# Edits to a minibinder against a neuroglobin-like protein

The starting design was a 92-residue helical minibinder that rested its first helix, supported by the following loop and its third helix, against a mostly helical face of a neuroglobin-like protein from Comatulida.

Target sequence: MTLPTPEEKNLVQTSWKCLVDRDALGSTGVCMFSRLFTQHPEFLGLFPFGDLGLPMEELKIHSKFVYHANSVIKMVGVAVNGLDDVAPMAKKLESLGKRHKKYKAKPEYFEAVGEALIFALCEAVGETFDEKHKAAWGVVFAVVVATMKKGLQSAN

Starting binder sequence: QSQAQRYTAVIINRMADHEISDDLEEGAEAVQETLISHFRLAERGDEDAKLALRIVLRDFLGFSEEELDEALRNPDKLLGSFPEFKKYLLQN

Predicted structure:
């Protein structure tokens, strides 16, 4: 597992602050989930809203879709806000992983979520979100996944 | 439409904060405060707030149509019993 460098932490923290300052976290979360299920409709079944049979335009405004999208983007925020204090952040992410055991997460799901997240960040931040930002977010997201998987496994 | 969607989004955002909260009791209190705020709007005749509350109570707290009607008619009965209302919020 590769830890983020100070430059990578800064790129992640500044792009996140950009979204917070614009009040764009909610819309970014919905964008991420919309992208995820458009690219990977096979993962819809992991969620209660996946059985509704709604087209994406209706699904993305559905209360349960928005709730889960917001929950995921806030979980990302736990990681970003803890980049300078890893031990408490890791403990919280492990606990969240344990509470989300019911999603029956597989490795390919987390990879798809990471790809959708980077897409949504690029859309929300705009032209300043370059290849260095994408790479930095990849490193941070990999730490998040590894930490949450520890929580999922400990709930055996 | 747009305004009911915005109210719904605000309530849902607070519920998502609760979901990731370190202190589930404190998170539940914050959700309650947000719900109270929207019940006050509904009491003043805000139809978008009424619709948002129906969506949230039905989708996340499992309220029947009869329970929804009673909650909108007598919100203080629902919200005044904080330990029991908090129990609804902690069932998630």
């Amino acid at each position: 597992m590769t830890l983020p460098t100070p430059e990578e932490k800064n790129l992640v923290q500044t792009s996140w602050k950009c979204l917070v300052d614009r009040d764009a976290l909610g819309s970014t979360g919905v964008c991420m989930f919309s992208r995820l299920f458009t690219q990977h409709p096979e993962f819809l079944g992991l969620f209660p809203f996946g059985d509704l049979g709604l087209p994406m335009e209706e699904l993305k405004i559905h209360s349960k879709f928005v709730y889960h999208a917001n929950s995921v983007i806030k979980m990302v925020g736990v990681a970003v806000n803890g980049l300078d204090d890893v031990a408490p952040m890791a403990k919280k992410l492990e606990s969240l992983g344990k509470r989300h055991k019911k999603y029956k997460a597989k490795p390919e799901y987390f990879e798809a979520v990471g790809e959708a997240l980077i897409f949504a960040l690029c859309e929300a931040v705009g032209e300043t979100f370059d290849e260095k930002h994408k790479a930095a977010w990849g490193v941070v997201f990999a730490v998040v996944v590894a930490t949450m998987k520890k929580g999922l496994q400990s709930a055996n | 439409q747009s305004q009911a969607q915005r109210y719904t989004a605000v309530i849902i955002n607070r519920m998502a904060d609760h979901e990731i909260s370190d202190d589930l009791e404190e998170g539940a209190e914050a959700v309650q405060e947000t719900l109270i705020s929207h019940f006050r709007l509904a009491e003043r005749g805000d139809e978008d707030a009424k619709l948002a509350l129906r969506i949230v109570l039905r989708d996340f707290l499992g309220f029947s149509e009869e329970e929804l009607d009673e909650a909108l008619r007598n919100p203080d009965k629902l919200l005044g019993s904080f330990p029991e209302f908090k129990k609804y919020l902690l069932q998630n």

Binder I12, M15, A16 and F60 gathered around target Y67, and binder I20 lay against target K74 and L96. Binder D17 and D22 formed salt bridges with target K74 and K92, respectively. All structures were modelled, and every binding outcome was predicted from them rather than measured.

## Round 1: L to E at position 24

Binder L24, in helix 2, only grazed target R99. The edit was predicted to leave binding about the same, and it was not kept. Glutamate also just brushed the arginine, forming no salt bridge despite the opposite charges.

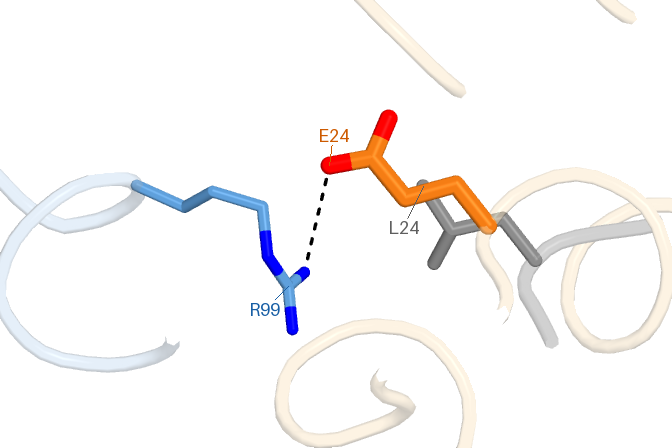
L to E at position 24 beside target R99, with the old side chain gray, the new one orange and the target residue blue. Each close-up shows one of several predicted models, with close polar atoms joined by dashes; the text goes by what most predictions agree on, which may be fewer bonds.

## Round 2: F to Y at position 60

Binder F60, in helix 3, rested on target S63, K64 and Y67. The prediction for tyrosine: a far worse binder than the starting design. No reliable complex emerged. The added hydroxyl may have lacked room or a hydrogen-bond partner.

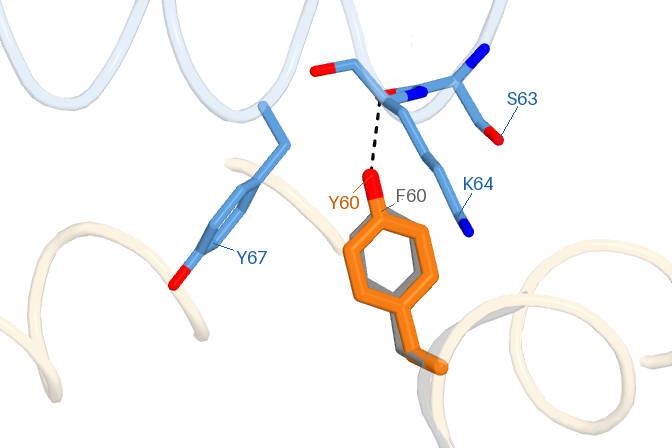
F to Y at position 60, with target S63, K64 and Y67.

## Round 3: I to V at position 12, D to Q at position 17, S to Q at position 21

In helix 1, binder I12 contacted target S63, V66 and Y67, and binder D17 paired with target K74. Binder S21, in the loop, skimmed target R99. This variant was predicted to be a much weaker binder than the starting design, and its placement was uncertain. Reduced packing or loss of the salt bridge could have contributed, but the edits were not separated.

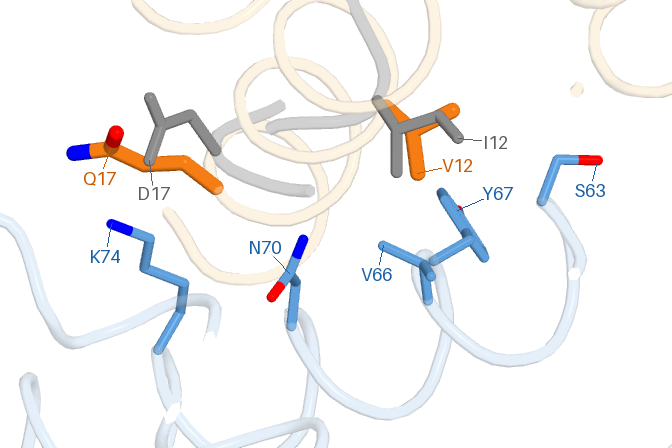
I to V at position 12 and D to Q at position 17, with target S63, V66, Y67, N70 and K74.

## Round 4: N to Q at position 13

Binder N13, in helix 1, hydrogen-bonded to target K74. Predicted affinity fell with the edit. Glutamine made only glancing contact with target N70 and K74, suggesting that the extra carbon carried its amide out of bonding position. New contacts from binder E19 to target S71 and from binder S21 to target R99 did not make up the difference.

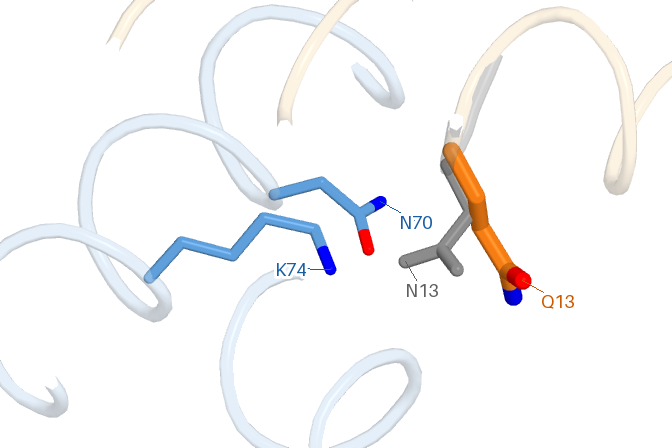
N to Q at position 13, with target N70 and K74.

## Round 5: A to M at position 16

Binder A16, in helix 1, nestled among target Y67, N70 and K74. Once methionine was introduced, the binder was expected to grip far more loosely than the starting design. It found no convincing pose, probably because the helix lay too close to the target to admit a long side chain.

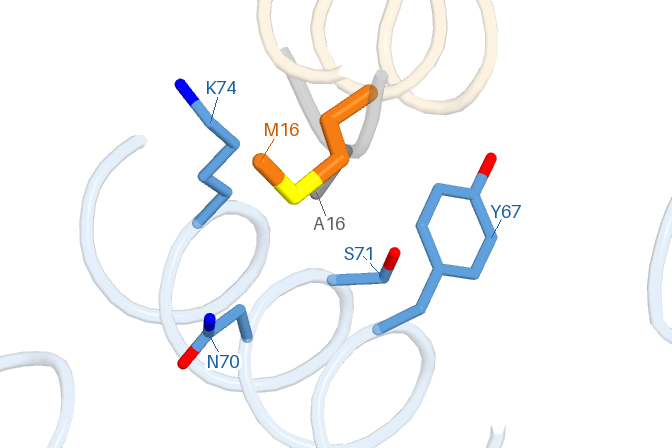
A to M at position 16, with target Y67, N70, S71 and K74.

## Round 6: D to L at position 59

Binder D59, in helix 3, hydrogen-bonded to target S63. The edit made predicted binding much worse, and the complex could not be modelled reliably. A leucine side chain cannot accept a hydrogen bond, which may explain the loss.

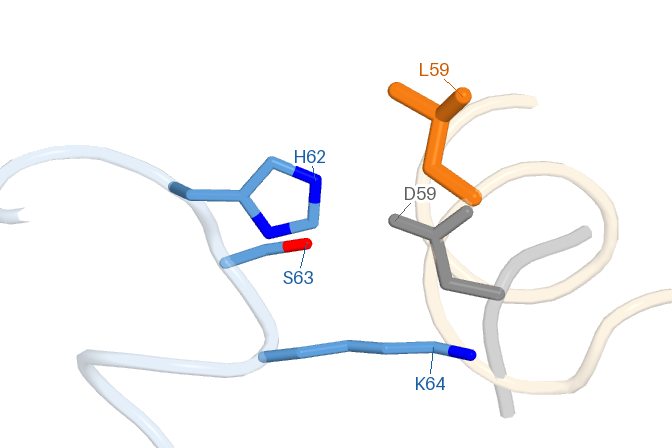
D to L at position 59, with target H62, S63 and K64.

## Round 7: I to G at position 12

Binder I12 covered target S63, V66 and Y67. The computed result for glycine: a far worse binder, with no dependable pose. Removing the side chain probably sacrificed hydrophobic packing, and glycine may also have destabilized helix 1.

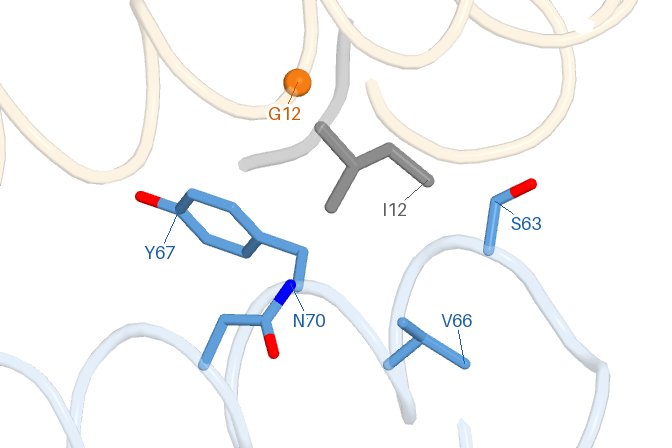
I to G at position 12, with target S63, V66, Y67 and N70.

## Round 8: I to M at position 12

The same isoleucine, over target S63, V66 and Y67, was changed to methionine. This variant was a much weaker predicted binder than the starting design and could not be placed with confidence. Together with the glycine result, this suggested that the patch required isoleucine's branched shape as well as its hydrophobicity.

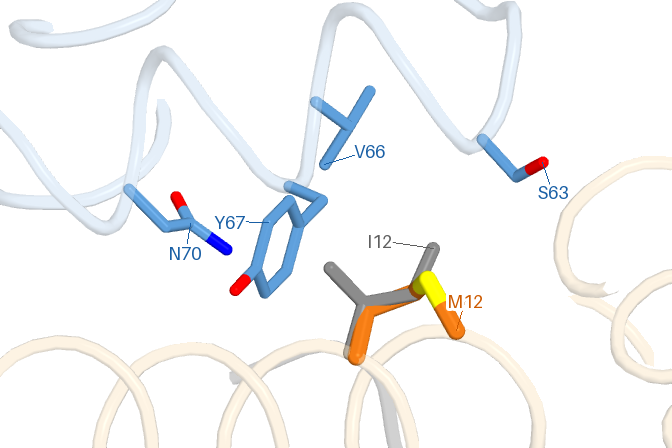
I to M at position 12, with target S63, V66, Y67 and N70.

## Round 9: A to Y at position 16

Tyrosine replaced the binder alanine facing target Y67, N70 and K74. Predicted affinity dropped sharply, leaving the starting design as the best design so far. No trustworthy pose resulted, and crowding was the likely cause, as with methionine.

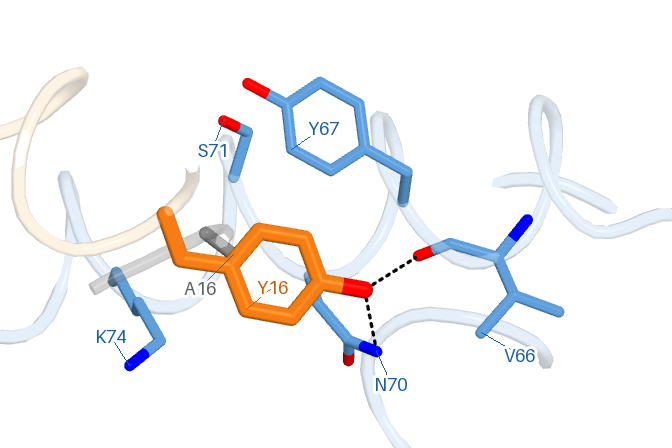
A to Y at position 16, with target V66, Y67, N70, S71 and K74.

## Round 10: F to L at position 82

Binder F82, in helix 5, had no consistent contact with the target. With leucine there, the binder was expected to grip more tightly than the starting design, and the edit was carried forward. Leucine made no lasting contact either, so the contacts did not explain the gain. A change in the binder's internal packing was one possibility.

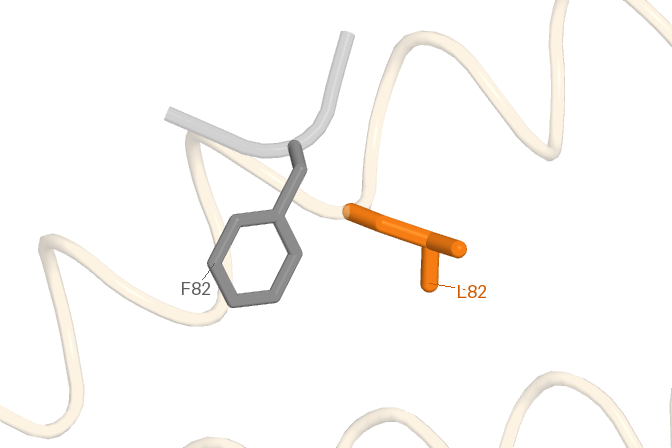
F to L at position 82, with the old binder laid onto the new pose and no target residue near enough to draw.

## Round 11: L to E at position 24

The first edit was repeated, now alongside binder L82, where binder L24 still grazed target R99. It was predicted to make binding far worse than in the best design so far, and was dropped. Glutamate held no steady contact with the target. So slight a change in contact hardly explained the loss, but the result showed that an edit's effect could depend on the rest of the sequence.

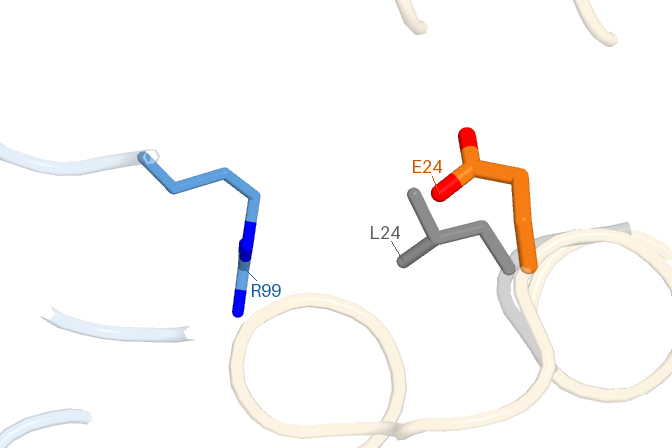
L to E at position 24, with target R99.

## Round 12: E to D at position 19

Binder E19, in helix 1, hydrogen-bonded to target Y67 and H100, leaned on that histidine, and made a backbone hydrogen bond with target R99. The prediction for aspartate: a better binder, which became the best design so far.

Binder D19 kept the bonds to target R99 and H100, exchanged the bond to target Y67 for one to S71, and packed against Y67, S71 and H100. Binder I20 also reached target M75, and binder D59 reached target H62. The shorter side chain may have allowed a closer fit while preserving the charge.

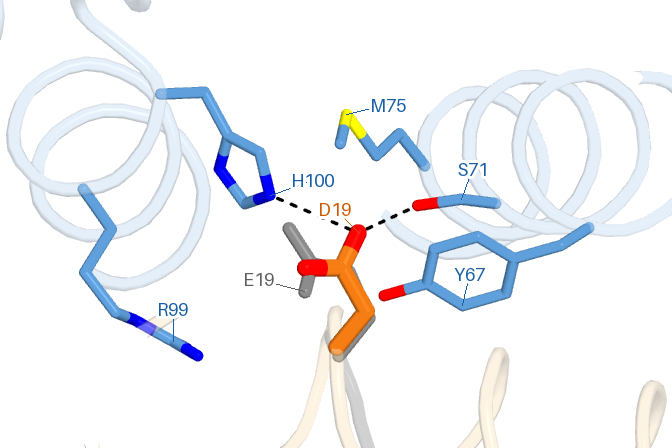
E to D at position 19, with target Y67, S71, M75, R99 and H100.

## Round 13: H to K at position 18, I to T at position 55, L to K at position 79

Binder H18 (helix 1) brushed target R99, binder I55 (helix 3) brushed target S63, and binder L79 (helix 5) had no regular target contact. The variant was a stronger predicted binder than the best design so far, and all three edits were kept.

The new residues stayed peripheral: binder K18 grazed target Y67 and R99, binder T55 grazed target S63, and binder K79 made no steady contact. Binder A16 shifted from target Y67 to S71, and binder D19 traded its hydrogen bond to target H100 for one to Y67. Binder D17 gained packing against target K74, while binder D22 lost packing against target K92. The interface may have settled more favorably, but no single edit could be credited.

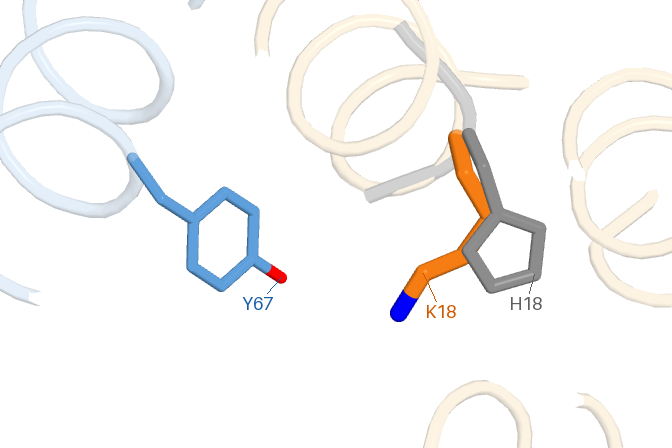
H to K at position 18, with target Y67.

## Round 14: I to V at position 12, I to Y at position 20, D to E at position 22

Binder I12 touched target S63, V66 and Y67. Binder I20, in helix 1, lay against target K74, M75, V78 and L96 and made a backbone hydrogen bond with target K92, the salt-bridge partner of binder D22 in the loop. Predicted affinity was severely compromised, and the edits were discarded.

Binder V12 lost target S63. Binder Y20 gained target S71 but lost V78 and the bond to K92, while binder E22 kept the salt bridge and added packing. Binder A16 moved back from target S71 to Y67, and binder D19 lost its packing against target Y67 and its bond to S71. The bulky ring may have displaced helix 1, although valine, also present in round 3, could have contributed.

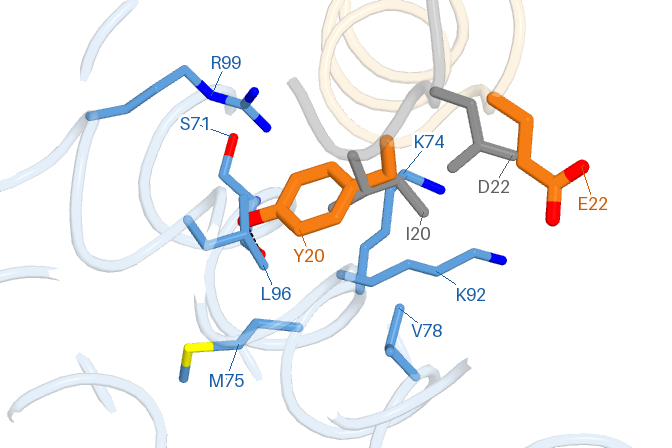
I to Y at position 20 and D to E at position 22, with target S71, K74, M75, V78, K92, L96 and R99.

## Round 15: A to V at position 16

Binder A16 now sat against target N70, S71 and K74. Once valine took its place, the binder was expected to hold far more loosely than the best design so far. Valine added contact with target Y67, but binder D17 lost packing against target K74, and binder D19 lost packing against target Y67 and its bond to S71. Even this modest enlargement apparently pushed neighboring residues out of place.

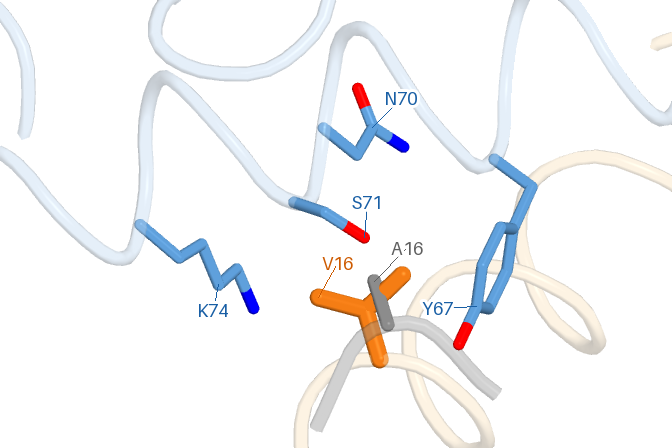
A to V at position 16, with target Y67, N70, S71 and K74.

## Round 16: N to D at position 13, D to F at position 59, F to Y at position 60

Binder N13 hydrogen-bonded to target K74, binder D59 touched target H62 and bonded to S63, and binder F60 rested on target S63, K64 and Y67. Together the edits made predicted binding much worse, and none was kept. No credible pose remained. The tyrosine had been damaging alone in round 2, and phenylalanine, like leucine, could not replace aspartate's hydrogen bond, but each edit's share was unknown.

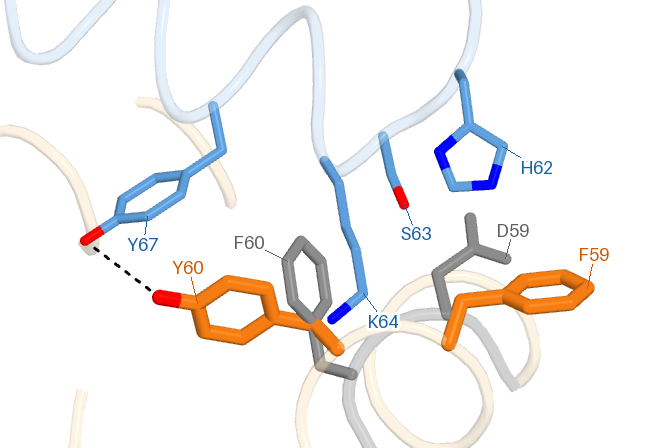
F to Y at position 60 and D to F at position 59, with target H62, S63, K64 and Y67.

## The final design

The best design overall came from round 13 and was predicted to bind far better than the start, with a confidently modelled interface. It carried H to K at position 18, E to D at position 19, I to T at position 55, L to K at position 79 and F to L at position 82.

Final binder sequence: QSQAQRYTAVIINRMADKDISDDLEEGAEAVQETLISHFRLAERGDEDAKLALRTVLRDFLGFSEEELDEALRNPDKLKGSLPEFKKYLLQN

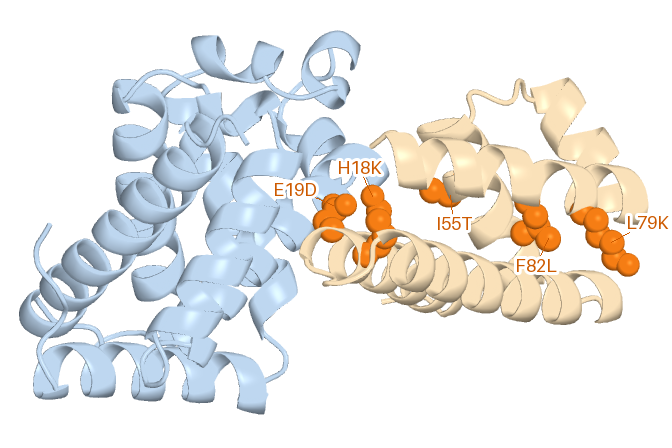
The final complex, with the target pale blue, the binder pale orange and side chains that differ from the start as orange spheres.

## What the predictions favored

The predictions favored a closely seated first helix. On the binder, this meant isoleucine at position 12 against target V66 and Y67, a small alanine at position 16, and a short acidic aspartate at position 19 bonding to target Y67 and S71. Binder M15 and F60 added hydrophobic packing against target Y67, and binder I20 covered target M75, V78 and L96.

Polar contacts completed the site: binder N13 and D17 with target K74, binder D22 with target K92, and binder D59 with target S63. Binder S21 and L24 met target R99. Gains also came from edits at or beyond the edge of the interface, for reasons the contacts left unclear.

The predictions disfavored larger side chains at binder position 16, glycine or methionine at 12, glutamine at 13, a hydrophobic residue at 59 and tyrosine at 60. Glutamate at position 24 was neutral at best.